Biochemist: A phenylalanine sits on a helix at this site, among small, polar and acidic neighbours. What protein is it, and what is the binder?

Structural biologist: The target is pseudaminic acid cytidylyltransferase from Alteromonadales, and the binder is an 81-residue minibinder. All the structures here are computed, and every effect on binding is a prediction from them, not a measurement.

Biochemist: The target sequence is: MNVAIIPARAGSKRIPHKNIKHFAGKPIIAYSIEQALASDAIDEVIVSTDSEKIAEIAQQYGAKTPFLRPASLAQDDTPTMPVISHALSQLSLNHVIENVCLIYPAAPLISSFDIDAAYSQWITTDKDYIFSVVSYASPIQRALYFNERNELAMLFESNLNKRSQELTHTFHDAGMFYWGRKDAFQEERVVYSTRASVYELSRWKSQDIDTPEDWDYAERLYKISVSSD

The starting binder is: MRIYPVILKDGRQAASVMFRKGKFYIYDKANGNSYIEGTIEEFEAPEDSDLSEEDIRQILEAAANDVPEYEGENFTMKKVR

Predicted starting complex, target first:
Amino acid sequence: MNVAIIPARAGSKRIPHKNIKHFAGKPIIAYSIEQALASDAIDEVIVSTDSEKIAEIAQQYGAKTPFLRPASLAQDDTPTMPVISHALSQLSLNHVIENVCLIYPAAPLISSFDIDAAYSQWITTDKDYIFSVVSYASPIQRALYFNERNELAMLFESNLNKRSQELTHTFHDAGMFYWGRKDAFQEERVVYSTRASVYELSRWKSQDIDTPEDWDYAERLYKISVSSD
Amino acid sequence: MRIYPVILKDGRQAASVMFRKGKFYIYDKANGNSYIEGTIEEFEAPEDSDLSEEDIRQILEAAANDVPEYEGENFTMKKVR
């Protein structure tokens, strides 16, 4: 079976109660749960949480919470991969798991189409992972900064006179979803490696949400996307 | 959901067909990681594709008939889901 795992702890430093804070009229985690449930590739949707309150909200939106996450795996500095390997150890007691979709709880622009399309591109490969990425709005090779003397500089000066079509296409992790083999997640294999492929999203479809400004931006994008329908 | 990888004679995967919620989508690596929704009669091959327009028509027709396996001149296609 294919399982979606949504890691959602109670604690959050930058946005208080982030995973259950209302986004456009629903708890933000509801968007991740609902789109995971609408996926044809996902058989079960699991929320890993240390909070009975988050578990109750997740269940109201149709996710399963067959275990609570230990407090030792719900600290500010807990890496994500140990959280996923713990969930797999709990689920494997009663299930034969083949593939895992890690879905971040604050991904309100996620779609079941992109989840399914990424799965279909990846499942026939020998890659450990496929995960969502987005391109930079401006090429990262043209990044500017102020140097130690407070003078304007390019981070990658060798690209100063290159044309845009001469620059290598670059992208970054979208912070939305990650498909992988069960053993790849269980063994905590590195995601950013030659054993991964990527699913590139349109820039408007995703926004990684770490700040209140990111939240406001994502809500604006969401309102535009639903107005077009 | 149905998935049909398209494998060139040299063993490389050139495309994948996904049937999802009553619609066909074709991913062609020449167009990056996006699926292209189309019909058999209206589909245009991506620029720089390893597959001809005739190849794509055969692929979509075989997928529409839900064949477990199809062998074209330049490719093979096998259902995996």

How do they meet?

Structural biologist: The binder's strands lie against a target helix bearing that phenylalanine, F113, along with S112, D116, A117, Y119, S120, Q121 and I123. The target's T124 follows in a loop, and its A38, D40 and A41 form an adjoining patch. Mutations are always in the binder, and each variant is compared with the template, the best design so far.

Biochemist: Take M18Y with Y25A. M18, on the second strand, lies across the target's F113, D116, A117 and S120, and Y25, on the third, touches F113. How does the pair alter the interaction?

Structural biologist: It is predicted to be greatly diminished. No reliable binding arrangement emerges, so there are no new contacts to describe. A rigid ring may not fit where methionine bends, or F113 may miss the tyrosine beside it; the pair cannot tell us which.

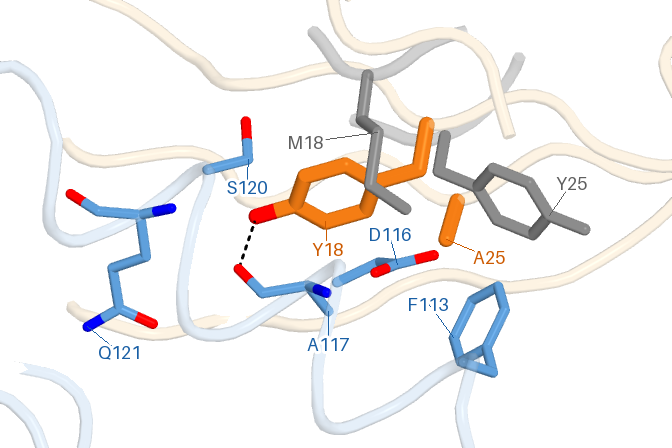
M18Y and Y25A near target F113, D116, A117, S120 and Q121, with old side chains gray, new ones orange and target residues blue. Dashes in these pictures mark polar contacts in a single prediction; the description keeps to bonds found in a majority of the models.

Biochemist: Y27, on the third strand, touches the target's Q121, while Y35, on the fourth, meets A117, S120 and Q121. After Y27F and Y35V, does the binder bind more or less avidly?

Structural biologist: More avidly, the prediction suggests, and this becomes the template. F27 reaches F113 and A117 as well as Q121, while V35 has no lasting contact. The binder's S16 gains a hydrogen bond to the S120 backbone, and its N33 meets Q121. Shedding a hydroxyl and a bulky neighbour may let the ring settle onto the nonpolar surface, though neither mutation can take the credit alone.

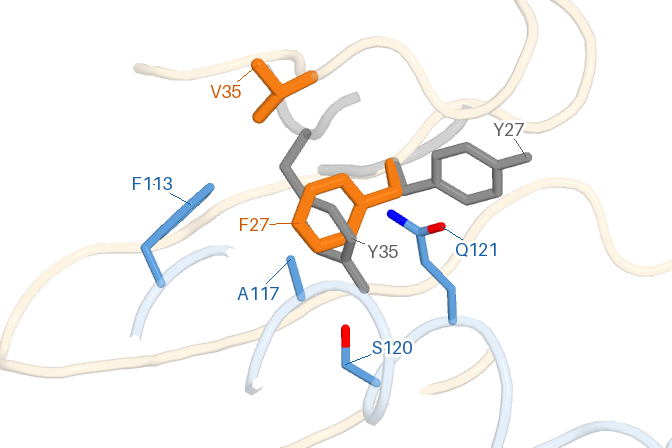
Y27F and Y35V beside target F113, A117, S120 and Q121.

Biochemist: R20, on the second strand, hydrogen-bonds to the target's S112, rests against F113 and forms a salt bridge with D116. V80, on the sixth, only grazes T124. True or false: R20L with V80A strengthens binding.

Structural biologist: False; predicted binding gets weaker. L20 touches D40 and D116 but cannot make arginine's polar bonds, and the binder's K21 loses its salt bridge to D40. A80 still just grazes T124. I suspect the uncharged side chain between target aspartates, although V80A is not tested separately.

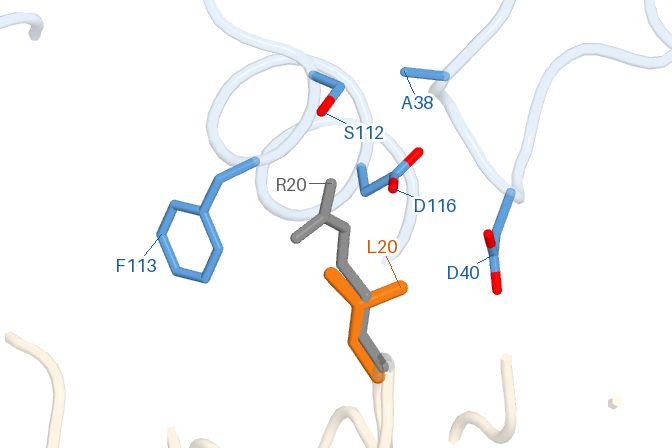
R20L among target A38, D40, S112, F113 and D116.

Biochemist: F27 contacts the target's F113, A117 and Q121. The terminal R81 hydrogen-bonds to the D40 backbone and leans on Y119. What do F27H and R81A do to the interaction?

Structural biologist: They diminish it, according to the model. H27 hydrogen-bonds to Q121 but leaves F113 and A117. A81 holds no stable contact, and the binder's N33 comes away from Q121. The new hydrogen bond apparently cannot repay the losses, which may come from either position.

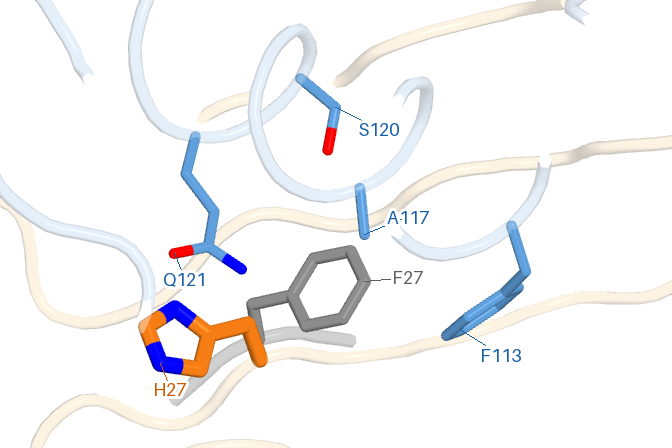
F27H with target F113, A117, S120 and Q121.

Biochemist: With F27 against the same helix face and V80 skimming the target's T124, is binding more or less avid after F27Q and V80Q?

Structural biologist: Much less avid, by prediction. The binder shifts, and Q27 loses its hold on the target. Q80 hydrogen-bonds to the S120 backbone, the binder's M1 moves from D40 and A41 to F113 and A117, and its I3 leaves Y119. Losing the ring may unseat the sheet, or Q80 may favor a different placement.

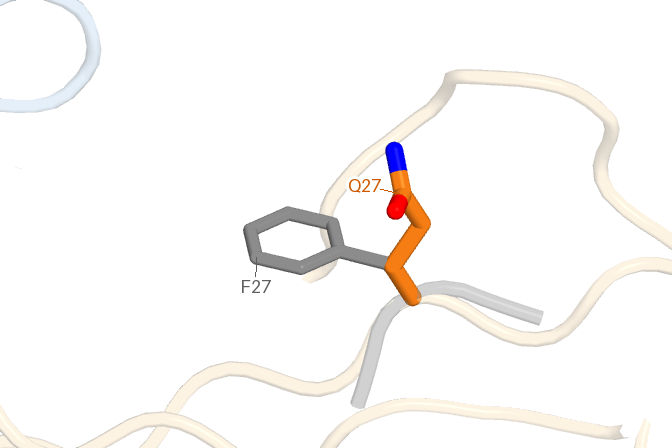
F27Q, with the old binder laid onto the new pose and no target residue close enough to draw.

Biochemist: M18 and F27 both touch the target's F113 and A117, with M18 also covering D116 and S120, and F27 covering Q121. True or false: M18N with F27N strengthens binding.

Structural biologist: False; binding is expected to be far weaker, and the model finds no trustworthy placement. Short amides are costly to bury without hydrogen-bonding partners, so together they probably remove the hydrophobic centre of the interface.

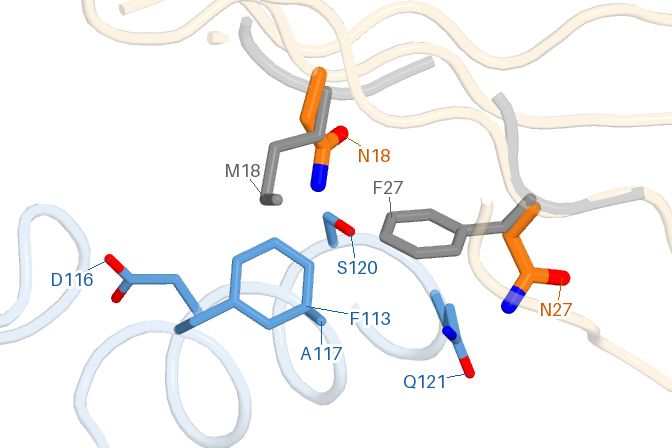
F27N and M18N laid onto the earlier design's pose, with target F113, D116, A117, S120 and Q121.

Biochemist: G32 sits in a binder loop and makes no consistent target contact. How does G32Q alter the interaction?

Structural biologist: The computed interaction is diminished. Q32 also stays clear of the target, but neighbouring N33 loses its contact with Q121. Glycine may permit a turn that glutamine strains, although the contacts alone do not establish that.

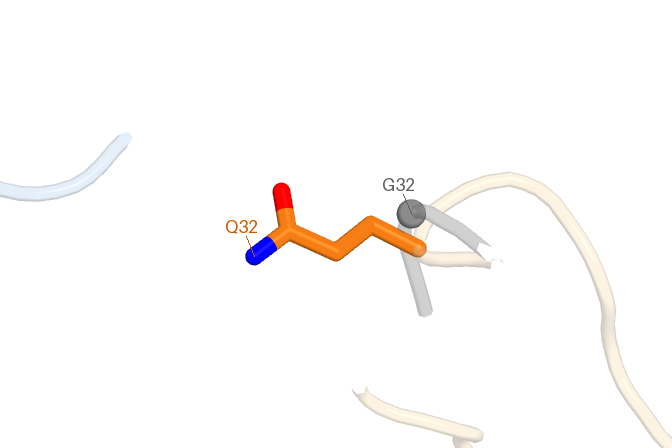
G32Q, with no target residue close enough to draw.

Biochemist: Return to R20, which engages the target's S112, F113 and D116. After R20Y alone, does the binder hold more or less avidly?

Structural biologist: Far less avidly, the model suggests. Y20 hydrogen-bonds to S112 and D116 and touches F113 and D40, but cannot form a salt bridge. The binder's K21 also loses its bonds to D40 and the A38 backbone. Hydrogen bonds from a neutral ring seem a poor substitute at this acidic patch.

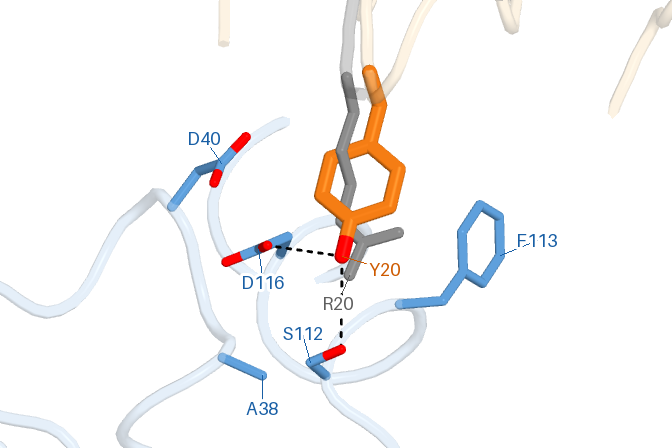
R20Y among target A38, D40, S112, F113 and D116.

Biochemist: F27 spans the target's F113, A117 and Q121. True or false: F27V strengthens binding.

Structural biologist: False; modelled binding weakens. V27 keeps A117 and Q121 but falls short of F113, and the binder's N33 leaves Q121. Its Q13 gains a hydrogen bond to the Q121 backbone, evidently without compensating. Valine is hydrophobic but probably too small to fill the space.

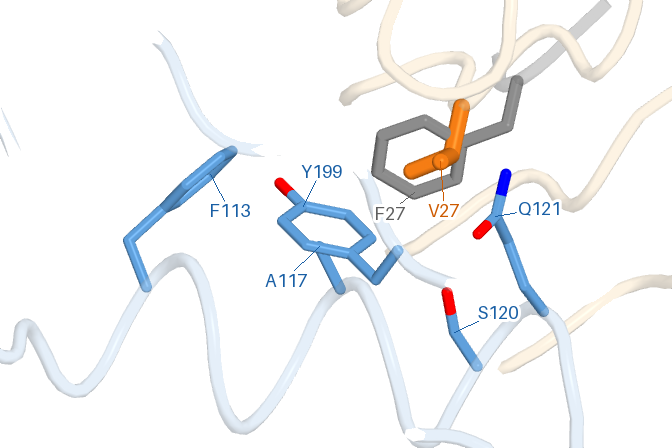
F27V with target F113, A117, S120, Q121 and Y199.

Biochemist: R20 has its salt bridge to the target's D116, its hydrogen bond to S112 and its contact with F113. What effect does R20K have?

Structural biologist: The interaction is predicted to be diminished. K20 forms salt bridges with D40 and D116 and still touches F113, but the S112 bond goes, as do K21's bonds to A38 and D40. Charge alone seems insufficient. Like leucine and tyrosine here, lysine contacts D40 while K21 loses it, so arginine may be what lets each basic residue keep its own aspartate.

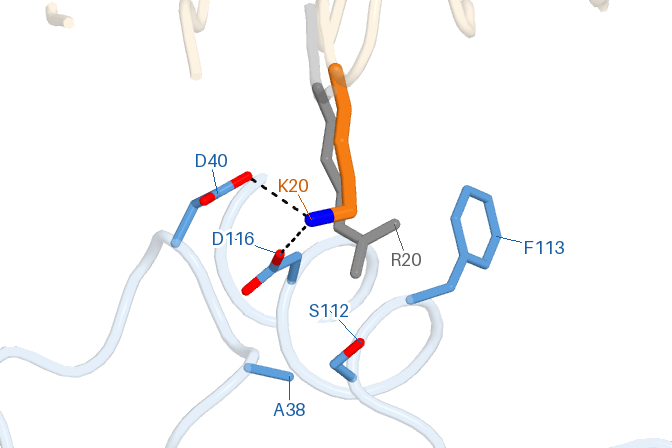
R20K among target A38, D40, S112, F113 and D116.

Biochemist: I3, on the first strand, nestles against the target's Y119, S120 and I123, and F27 covers F113, A117 and Q121. Is binding more or less avid after I3F and F27W?

Structural biologist: Much less avid, it is predicted. F3 keeps S120 but trades Y119 and I123 for Q121, and W27 lets go of Q121. The binder's Q13 and S16 lose their hydrogen bonds, and its M18 leaves D116. One or both larger rings may prop the sheet away from its close fit.

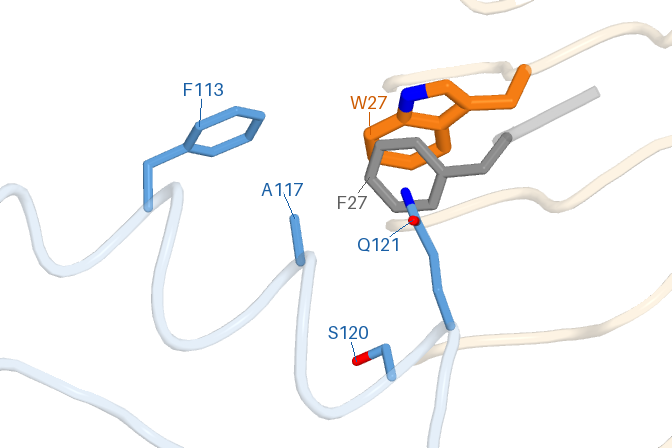
F27W with target F113, A117, S120 and Q121.

Biochemist: Start again from I3 on the target's Y119, S120 and I123, and R20 on S112, F113 and D116. True or false: I3S with R20L strengthens binding.

Structural biologist: False; predicted binding is far weaker. S3 hydrogen-bonds to S120 but reaches neither Y119 nor I123. L20 touches D40, F113 and D116 without polar bonds, and the binder's K21 again loses A38 and D40. Hydrophobic packing and charge pairing are lost together, and both probably contribute.

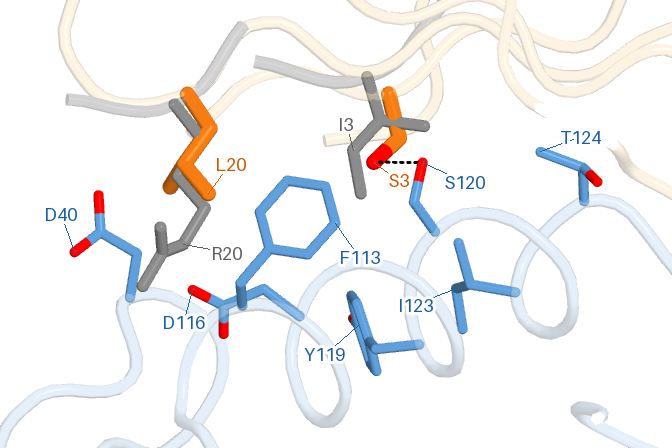
R20L and I3S with target D40, F113, D116, Y119, S120, I123 and T124.

Biochemist: How does I3A alone alter the interaction, given I3's contacts with the target's Y119, S120 and I123?

Structural biologist: It is diminished in the prediction. A3 touches only S120, and the binder's S16 loses its hydrogen bond to that residue's backbone. Phenylalanine, serine and alanine all give up Y119 and I123, which suggests that isoleucine's size and shape suit this spot.

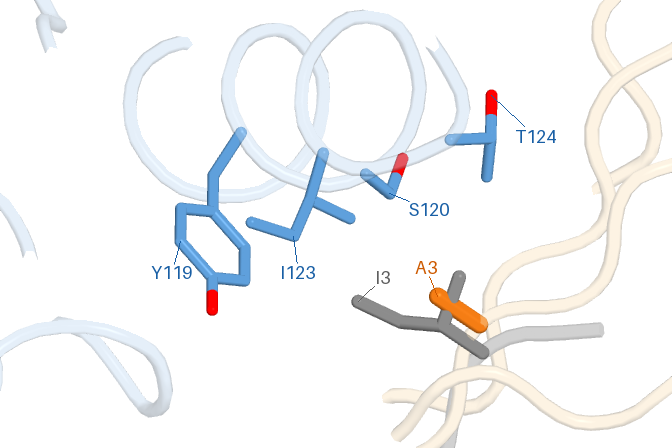
I3A beside target Y119, S120, I123 and T124.

Biochemist: M1, at the binder's N-terminus, touches the target's D40, A41 and D116. After M1L, is binding more or less avid?

Structural biologist: Apparently neither; predicted binding looks about the same, and the template keeps methionine. L1 retains D40 and A41 and exchanges D116 for Y119. A similarly sized nonpolar side chain seems to do much the same job.

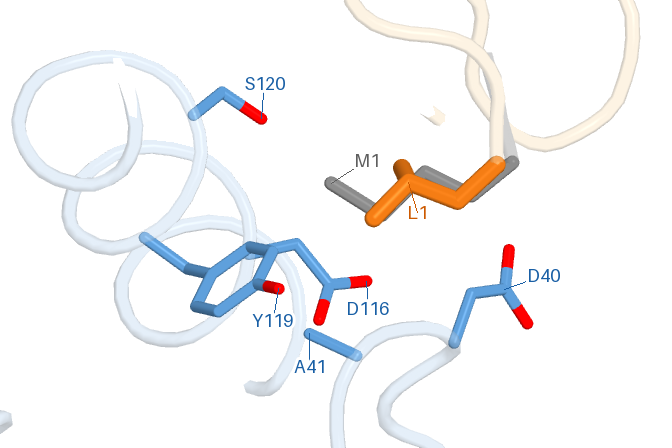
M1L with target D40, A41, D116, Y119 and S120.

Biochemist: P5, in the first strand, rests on the target's T124. True or false: P5A strengthens binding.

Structural biologist: True, predicted binding improves, and the template now carries A5. Alanine still touches T124, the binder's S16 now does too, and its K29 gains a hydrogen bond to the Q121 backbone. Proline lacks a backbone NH and restricts strand geometry, so replacing it may let the sheet sit closer to the end of the helix.

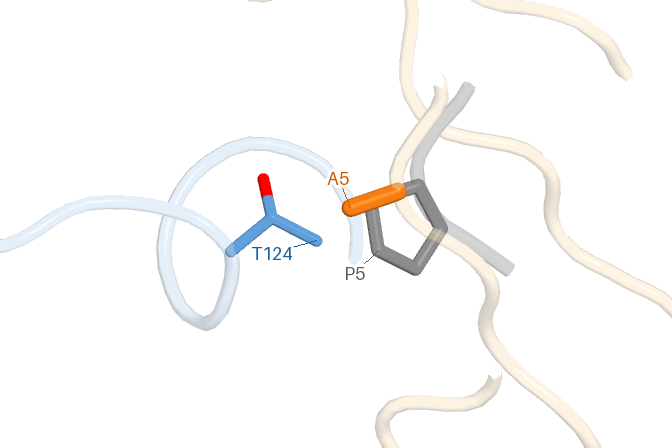
P5A beside target T124.

Biochemist: Y25 lies against the target's F113, and N33, on the fourth strand, now hydrogen-bonds to Q121. How do Y25R and N33Y change the interaction?

Structural biologist: It is expected to be greatly diminished. R25 still touches F113 and hydrogen-bonds to the target's Y199, while Y33 meets Q121 without a hydrogen bond. The binder's R20 loses S112 and pairs with D40, which K21 gives up. Either mutation could be responsible for disturbing this polar network.

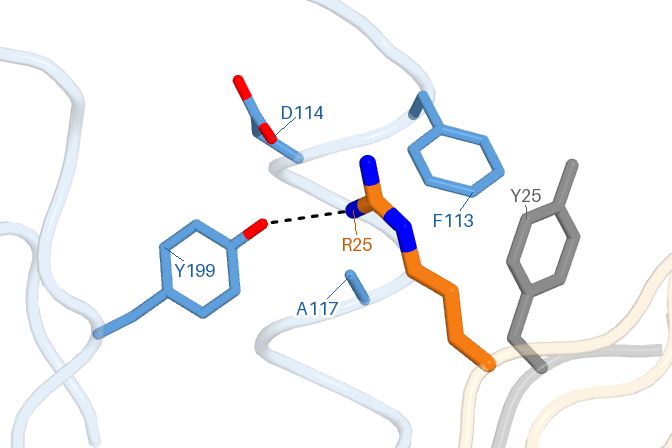
Y25R with target F113, D114, A117 and Y199.

Biochemist: In this template F27 contacts the target's A117 and Q121. After F27M, does the binder bind more or less avidly?

Structural biologist: Less avidly, going by the model. M27 touches the same residues, and the binder's V35 reaches F113, but its K29 and N33 lose their hydrogen bonds to Q121. A flexible chain may support that neighbourhood less well than a flat ring.

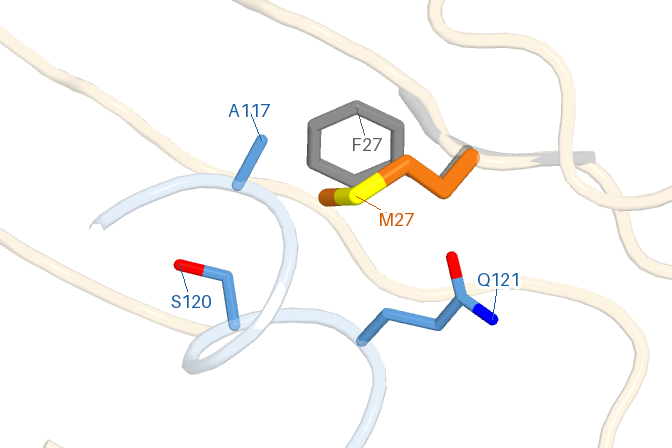
F27M with target A117, S120 and Q121.

Biochemist: Which design comes out best overall?

Structural biologist: The one carrying P5A, Y27F and Y35V. It is predicted to bind far better than the start, with a confidently modelled interface. Its sequence is: MRIYAVILKDGRQAASVMFRKGKFYIFDKANGNSVIEGTIEEFEAPEDSDLSEEDIRQILEAAANDVPEYEGENFTMKKVR

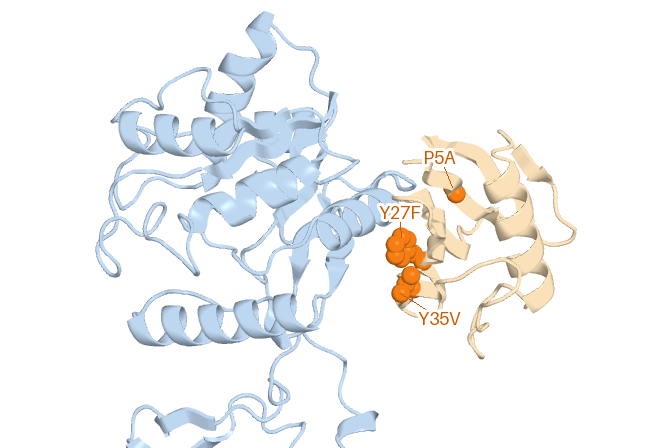
The whole final complex, with the target pale blue, the binder pale orange and side chains that differ from the start as orange spheres.

Biochemist: So what does this target want from a binder?

Structural biologist: The predictions favor a closely fitted hydrophobic centre on the target helix: binder I3 against Y119, S120 and I123, and F27 against A117 and Q121. M18 and Y25 cover F113 and look worth keeping, although they are only changed in pairs. On the acidic side, the models prefer arginine at binder position 20 for S112 and D116, with K21 paired to D40. At the other end, binder Q13, S16, K29 and N33 supply hydrogen bonds to the target's S120, Q121 and T124.

They also favor alanine over proline at binder position 5, glycine over glutamine at 32, and valine at 35 in combination with F27, while position 1 accepts methionine or leucine. Avoid shrinking I3 or F27, replacing R20 even with lysine, or bringing polar or oversized side chains into the centre. A new hydrogen bond is not predicted to help when it comes at the cost of the surrounding fit.